# A nanobody against an Lrp/AsnC ligand-binding domain

An arginine sits on a β-strand of this target, the only positive charge in a site made mostly of nonpolar, aromatic and hydroxyl-bearing side chains. The target is an Lrp/AsnC ligand binding domain-containing protein from Pseudomonadota, and the binder is a 116-residue nanobody. Every structure here was computed, and every effect came from comparing predicted interfaces, with nothing measured.

Target sequence: MINDRALGLGFGAVLFVQLKGTTQEEILAFEQALTDVKEIAQAQRLFGEPDYLLHVHTADLTSYQRLYDEKLSNLPNVARITSTLVMKELDLG

Starting nanobody: EVQLVESGGGQVETGGSLRLSCQASGSTSSIETMAWFRQRPGKEREFVATIIFRIGLTTYGSSVKGRFTISRDNAKSTVYLQMNSLKPEDTAVYYCYAEANMKLSWGQGTQVTVSS

Co-folded model of the target and the binder:
Amino acid sequence: MINDRALGLGFGAVLFVQLKGTTQEEILAFEQALTDVKEIAQAQRLFGEPDYLLHVHTADLTSYQRLYDEKLSNLPNVARITSTLVMKELDLG
Amino acid sequence: EVQLVESGGGQVETGGSLRLSCQASGSTSSIETMAWFRQRPGKEREFVATIIFRIGLTTYGSSVKGRFTISRDNAKSTVYLQMNSLKPEDTAVYYCYAEANMKLSWGQGTQVTVSS
Repeated sequence: MINDRALGLGFGAVLFVQLKGTTQEEILAFEQALTDVKEIAQAQRLFGEPDYLLHVHTADLTSYQRLYDEKLSNLPNVARITSTLVMKELDLG
Repeated sequence: EVQLVESGGGQVETGGSLRLSCQASGSTSSIETMAWFRQRPGKEREFVATIIFRIGLTTYGSSVKGRFTISRDNAKSTVYLQMNSLKPEDTAVYYCYAEANMKLSWGQGTQVTVSS
């Protein structure tokens, strides 16, 4: 059962990540580091630019800034991060 | 690192319009995203609008969608917030925000006051 209140009150962002390099070892280092960041709800490897799309959820803006400064900015093999600061998920039939 | 300076705040009557500007300086070629947040009296800072520089995608908070428009000057690292149909609840300090070279930056804010 999904807790709609927790999802509706949280802070969400979609991050576009460009890697510095795309050798198998460089990709693996990045992907392994993602598993240590619990706020990343989903990650998708893309063809072309950017290299990855991450879905991030935190409780609020303050938590997002802390996550960004302490974890996201320290991900290995990252050249740049571009984020949207609000993501609204719509379930429209 | 970038520095952000907001301008364009002021007092306006309900129903009126204002245009805020945010000029970025410093390492502006590294800017990926700029946004506007606001802090209403007694409230936490809240999201208003964002624009992704590479693709021009814009997103708005639900309380301002349809009334506010974020845009940028393609030749400069400047974003604007056109605020139409202003309401007293839009009264707040408006902050410019940027993500550049994996660092977060905030401006010092500009006051917008909407009188009834």

Numbering runs sequentially along each chain, without an antibody scheme. At the start, the nanobody's CDR1 and CDR2 lay along the target strand from R80 to L85, while CDR3 and framework residues reached the target helix bearing L61, Q65 and Y68. Each design was built on the running best and compared with it.

## The strand and its neighboring helix

Predicted binding with E32D+T33E worsened sharply. In CDR1, E32 had hydrogen-bonded to the target's T82, and T33 to the backbone of its S83. The mutant could not be placed reliably. Shortening one side chain and charging the next may have disrupted both bonds.

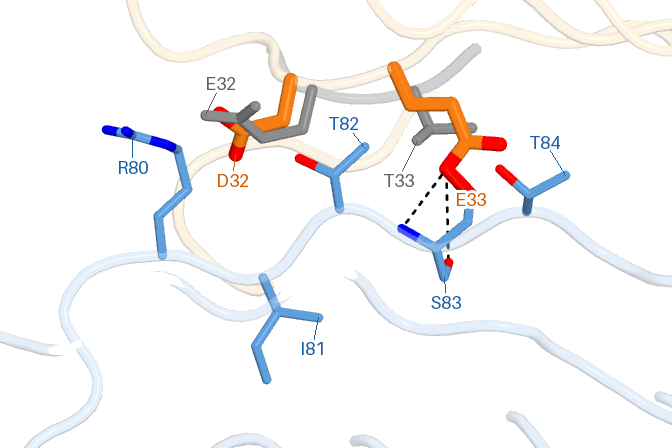
E32D+T33E beside target residues R80 to T84, with old side chains in gray, new ones in orange and the target in blue. Each close-up shows one of several predicted models, with close polar atoms joined by dashes; some don't hold up in repeat predictions, and the text doesn't count them.

The computed binding outcome for E32Q+M102Y was a large loss. E32 had rested against the target's R80 and T82, and M102 of CDR3 against its V78, R80 and I81. With no dependable pose, either the missing charge or the rigid ring could have been responsible.

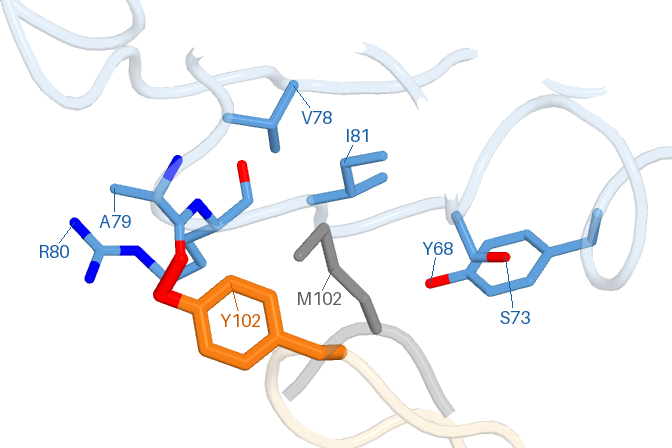
M102Y near target residues V78, R80 and I81.

L57F+E99T was predicted to be probably indistinguishable from the running best. The binder's T99 gave up the glutamate's hydrogen bond to target S83 and only grazed Y68, while its F57 found target T84. Elsewhere, binder T50 met T84 and binder T59 bonded to the L85 backbone, but the E32 bond to target T82 and the R54 contact with target R80 disappeared. Gains and losses apparently canceled, and the starting design stayed.

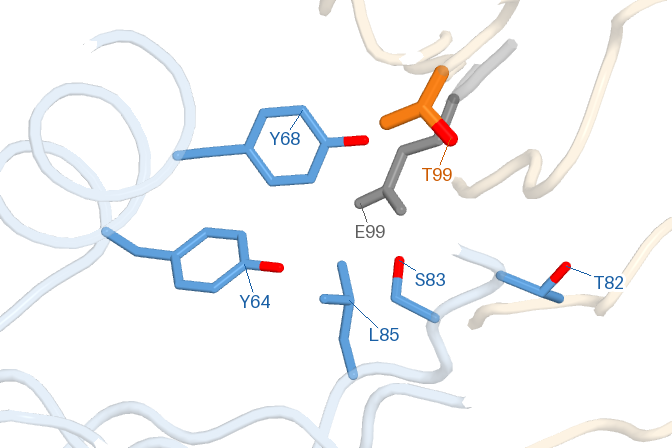
E99T near target residues Y68, T82 and S83.

Y97W+E99M rendered the binder far less potent in the prediction. Y97 had leaned on the target's L85, and E99 had bonded to its S83. The new pose was uncertain, but tryptophan needs more room, and methionine is a poor partner for a serine hydroxyl.

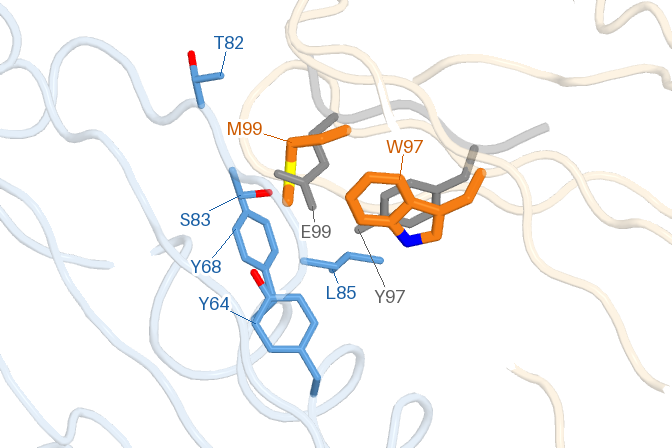
Y97W+E99M near target residues Y64, S83 and L85.

L104F destabilized the modeled complex. This CDR3 leucine had fitted against Q65 and Y68 on the target's helix. No trustworthy placement emerged for the mutant, and perhaps a broad, flat ring fitted that surface less well.

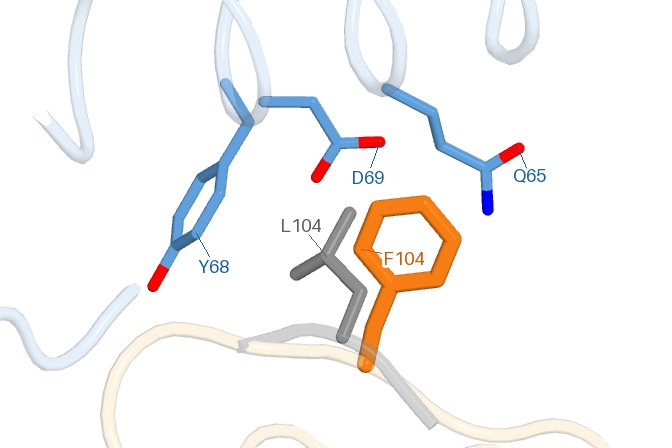
L104F beside target residues Q65, Y68 and D69.

Modeling suggested that, with R54T+E99N, the binder lost much of its affinity. R54 in CDR2 had touched the target's R80 despite their like charges. The mutant removed that repulsion but also shortened the binder's link to target S83, and its position became uncertain.

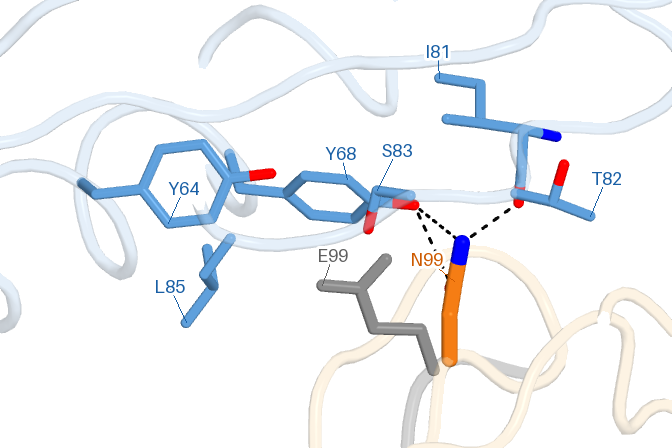
E99N near target residues Y68, T82 and S83.

## CDR2 and the surface around target F16

Predicted binding with I52Q+M102K held. The binder's Q52 kept the isoleucine's contacts with target F16 and T82, traded T84 for a hydrogen bond to the S83 backbone, and so made use of its amide. Its K102 retained target I81, lost R80 and bonded to the V78 backbone. Polar contacts seemed to replace packing evenly, and neither mutation was kept.

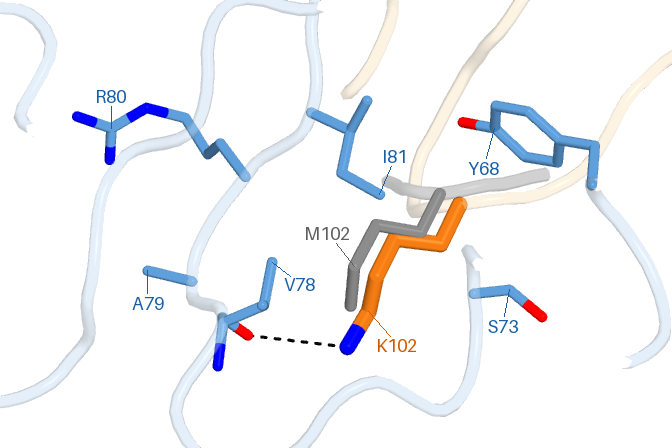
M102K near target residues V78, R80 and I81.

For R54I, the computed outcome was a loss. This mutation alone removed the like-charge pairing with the target's R80, yet the nanobody no longer settled convincingly. Arginine's long side chain may have offered packing that isoleucine could not reproduce.

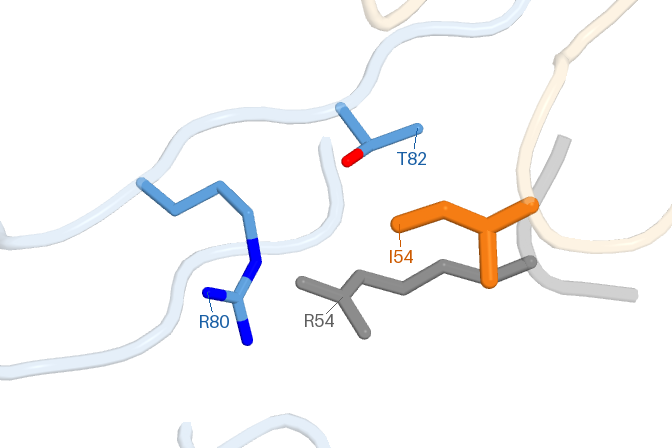
R54I beside target residues R80 and T82.

I52L+L104P probably bound far more loosely, according to the model. I52 had touched the target's F16, T82 and T84, and L104 its helix. The mutant's pose was unresolved. Proline restricts the backbone and may have distorted CDR3, though the altered branching at position 52 could also have mattered.

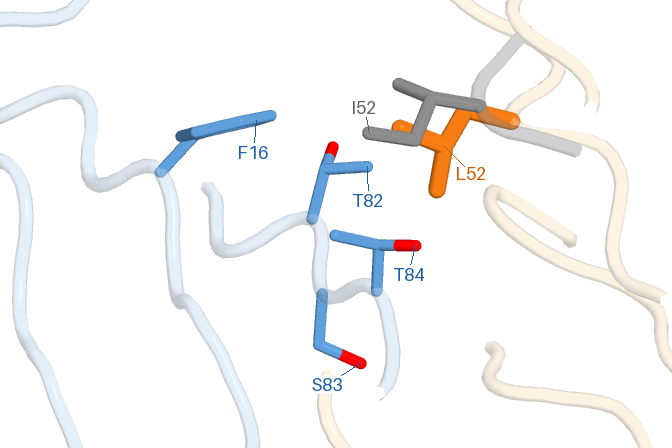
I52L near target residues F16, T82 and T84.

I55Y made the binder more potent in the prediction. The CDR2 isoleucine had only brushed the target's F16, whereas tyrosine settled against it, and binder M102 also picked up target S73. A larger aromatic side chain plausibly covered the phenylalanine better. This design became the running best.

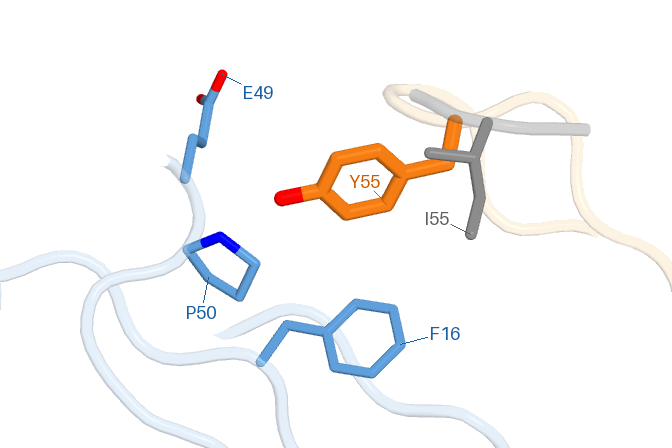
I55Y near target residues F16, E49 and P50.

Y55M+L104D strongly destabilized the predicted complex. It removed the ring next to target F16 and put a carboxylate where leucine had met target Q65 and Y68. The model found no reliable arrangement, and either change could have cost nonpolar contact.

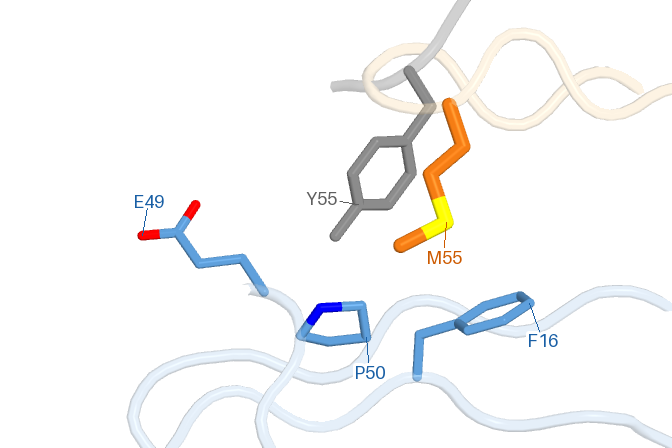
Y55M near target residues F16, E49 and P50.

Modeling suggested that the binder gained affinity with I52V+G56D. The smaller V52 kept target T84 but released T82, which the binder's Y55 now reached. Like the glycine before it, D56 made no lasting contact. Trimming position 52 may have made room for the tyrosine, or the aspartate may have shaped the loop. Both were carried forward.

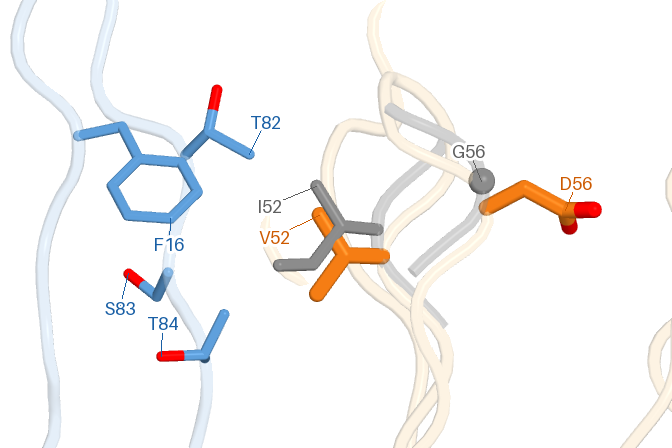
I52V+G56D near target residues F16, T82 and T84.

Computed binding with Y55T worsened. Tyrosine had spanned the target's F16 and T82, and threonine held neither. Together with the earlier isoleucine, this suggested that short, branched side chains lacked the necessary reach.

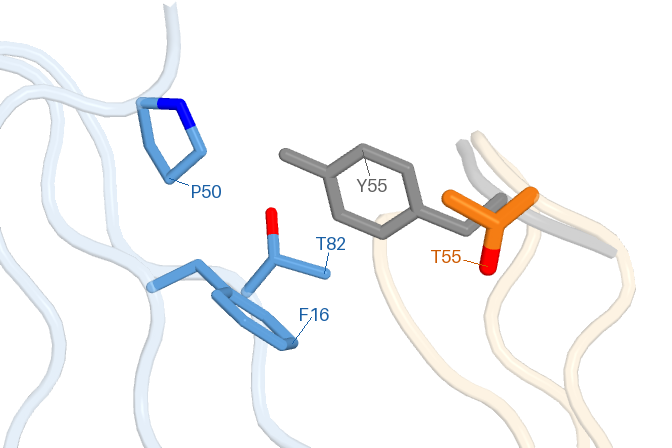
Y55T near target residues F16, P50 and T82.

## CDR3 and the middle of the strand

The predicted outcome for L57K+Y97H was a heavy loss. Binder position 57 remained out of contact, and H97 lost the tyrosine's hold on target L85. Binder E99 gained contacts with target Y68, T82 and S83, but binder T33, F37 and V52 lost theirs with target S83, F11 and T84, respectively. The new polar bonds apparently could not make up for these losses.

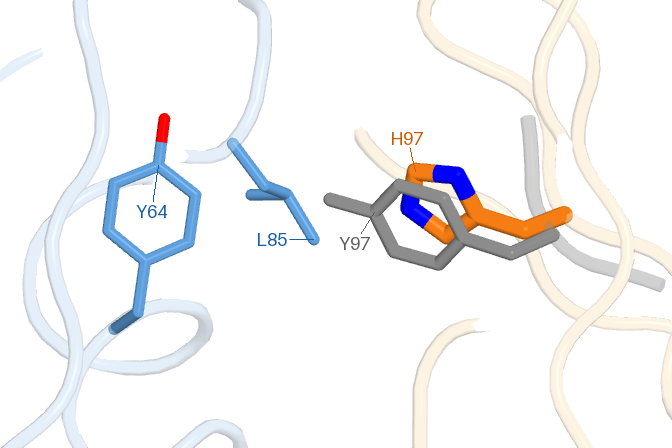
Y97H near target residues Y64 and L85.

E99N+K103R was modeled as probably much looser than the running best. E99 had lain against the target's Y68 while bonding to its S83, and K103 had only skimmed Y68. No pose was convincing. This second setback involving asparagine cast suspicion on position 99, without isolating it.

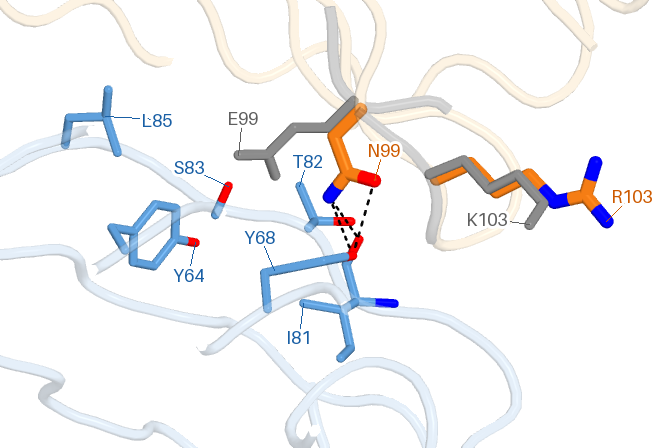
E99N+K103R near target residues Y68 and S83.

T50K+E99Y left the binder far less potent by prediction. A long, charged lysine replaced a threonine at the edge of target L85, and a bulky ring replaced the glutamate between target Y68 and S83. Crowding was plausible, but the mutant's placement was too uncertain to show it.

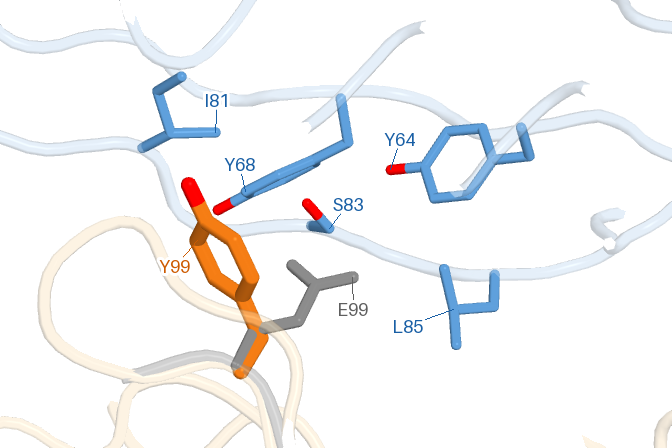
E99Y near target residues Y68, S83 and L85, with the variant laid onto the earlier design's pose.

E32N+M102K greatly destabilized the computed complex. The binder's N32 touched target R80 and T82, but its hydrogen bond moved from T82 to the I81 backbone. K102 bonded to the target's V78 backbone and lost I81. Binder R54 left target R80 for a salt bridge with E49, and binder V52 gained target F16, while binder Y55 and E99 lost their packing with target T82 and Y68. Since M102K had been tolerated in another pairing, E32N was the likelier cause, although the background had also changed.

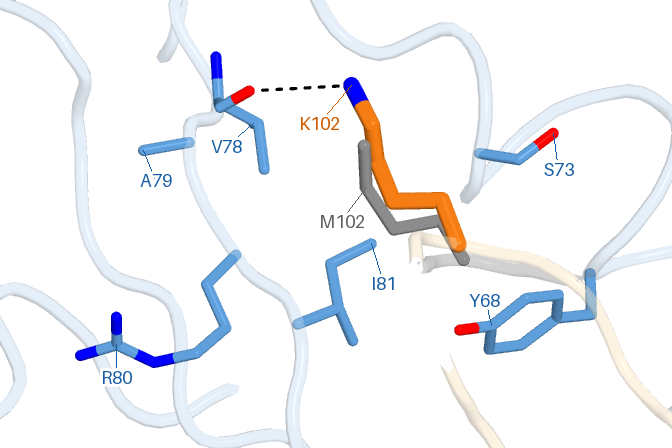
M102K near target residues S73, V78 and I81.

Modeling suggested that the binder retained its affinity with K103V. Lysine and valine both made only glancing contact with the target's Y68, so this position seemed to contribute little. The running best kept its lysine.

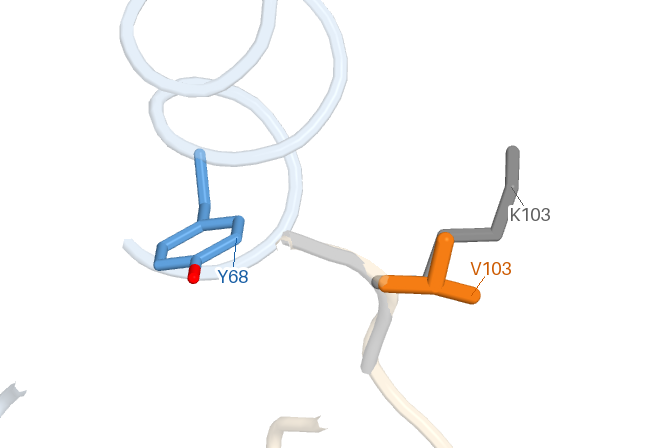
K103V beside target residue Y68.

## Small side chains facing the strand

Predicted binding with A35S+V52A improved. The binder's S35 lost alanine's faint contact with target L85, and its A52 left T84 and merely brushed T82 and S83. The gains appeared elsewhere: binder Y55 reached target P50, binder L57 met target F16, and binder E99 hydrogen-bonded to target Y68. A smaller residue at 52 may have let its neighbors settle closer, though A35S could have contributed. Both mutations were kept.

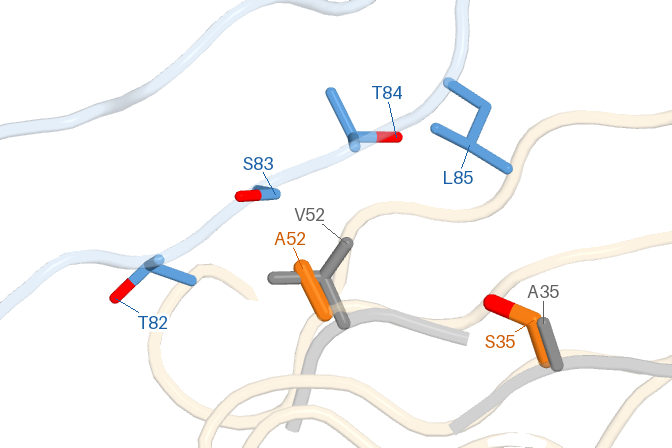
A35S+V52A beside target residues T82 to L85.

## What the target wants

That design was the best overall. It differed from the start by A35S+I52A+I55Y+G56D, had a confidently modeled interface, and was predicted to bind far better.

Final nanobody: EVQLVESGGGQVETGGSLRLSCQASGSTSSIETMSWFRQRPGKEREFVATIAFRYDLTTYGSSVKGRFTISRDNAKSTVYLQMNSLKPEDTAVYYCYAEANMKLSWGQGTQVTVSS

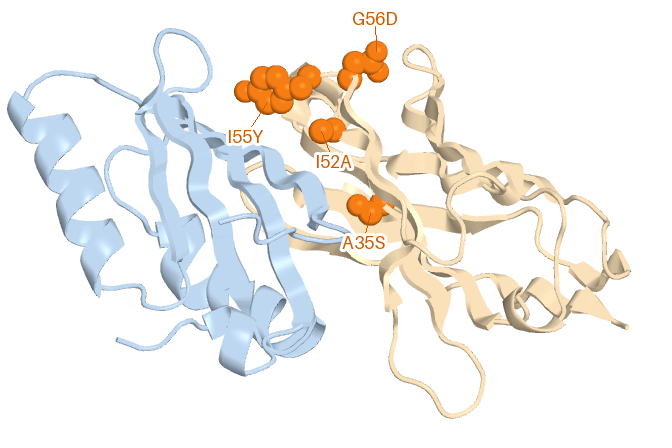
The whole final complex, with the target in pale blue, the binder in pale orange and side chains that differ from the start as orange spheres.

The predictions favor hydrogen-bonding partners along the target's strand: binder E32 for T82, T33 for the S83 backbone, T59 for T84, and E99 for S83 and nearby Y68. Every design that changed E32 fared much worse, as did all but the threonine design at E99, although each carried a second mutation.

Around those bonds, the predictions favor well-fitted packing. The clearest case is tyrosine at binder position 55, covering target F16, P50 and T82, with a small residue at 52 apparently helping and L57 alongside. Binder M102 covers target S73, V78 and I81, and L104 fits target Q65 and Y68. Framework aromatics complete the interface, with F37 and F47 against target L85 and W106 against target L61 and Q65.

The predictions argue against short, branched residues at binder position 55, phenylalanine at 104 and, more tentatively, replacing Y97 or putting proline or aspartate at 104. They also favor keeping binder R54 beside the target's R80, since removing that apparent charge conflict with isoleucine weakened computed binding.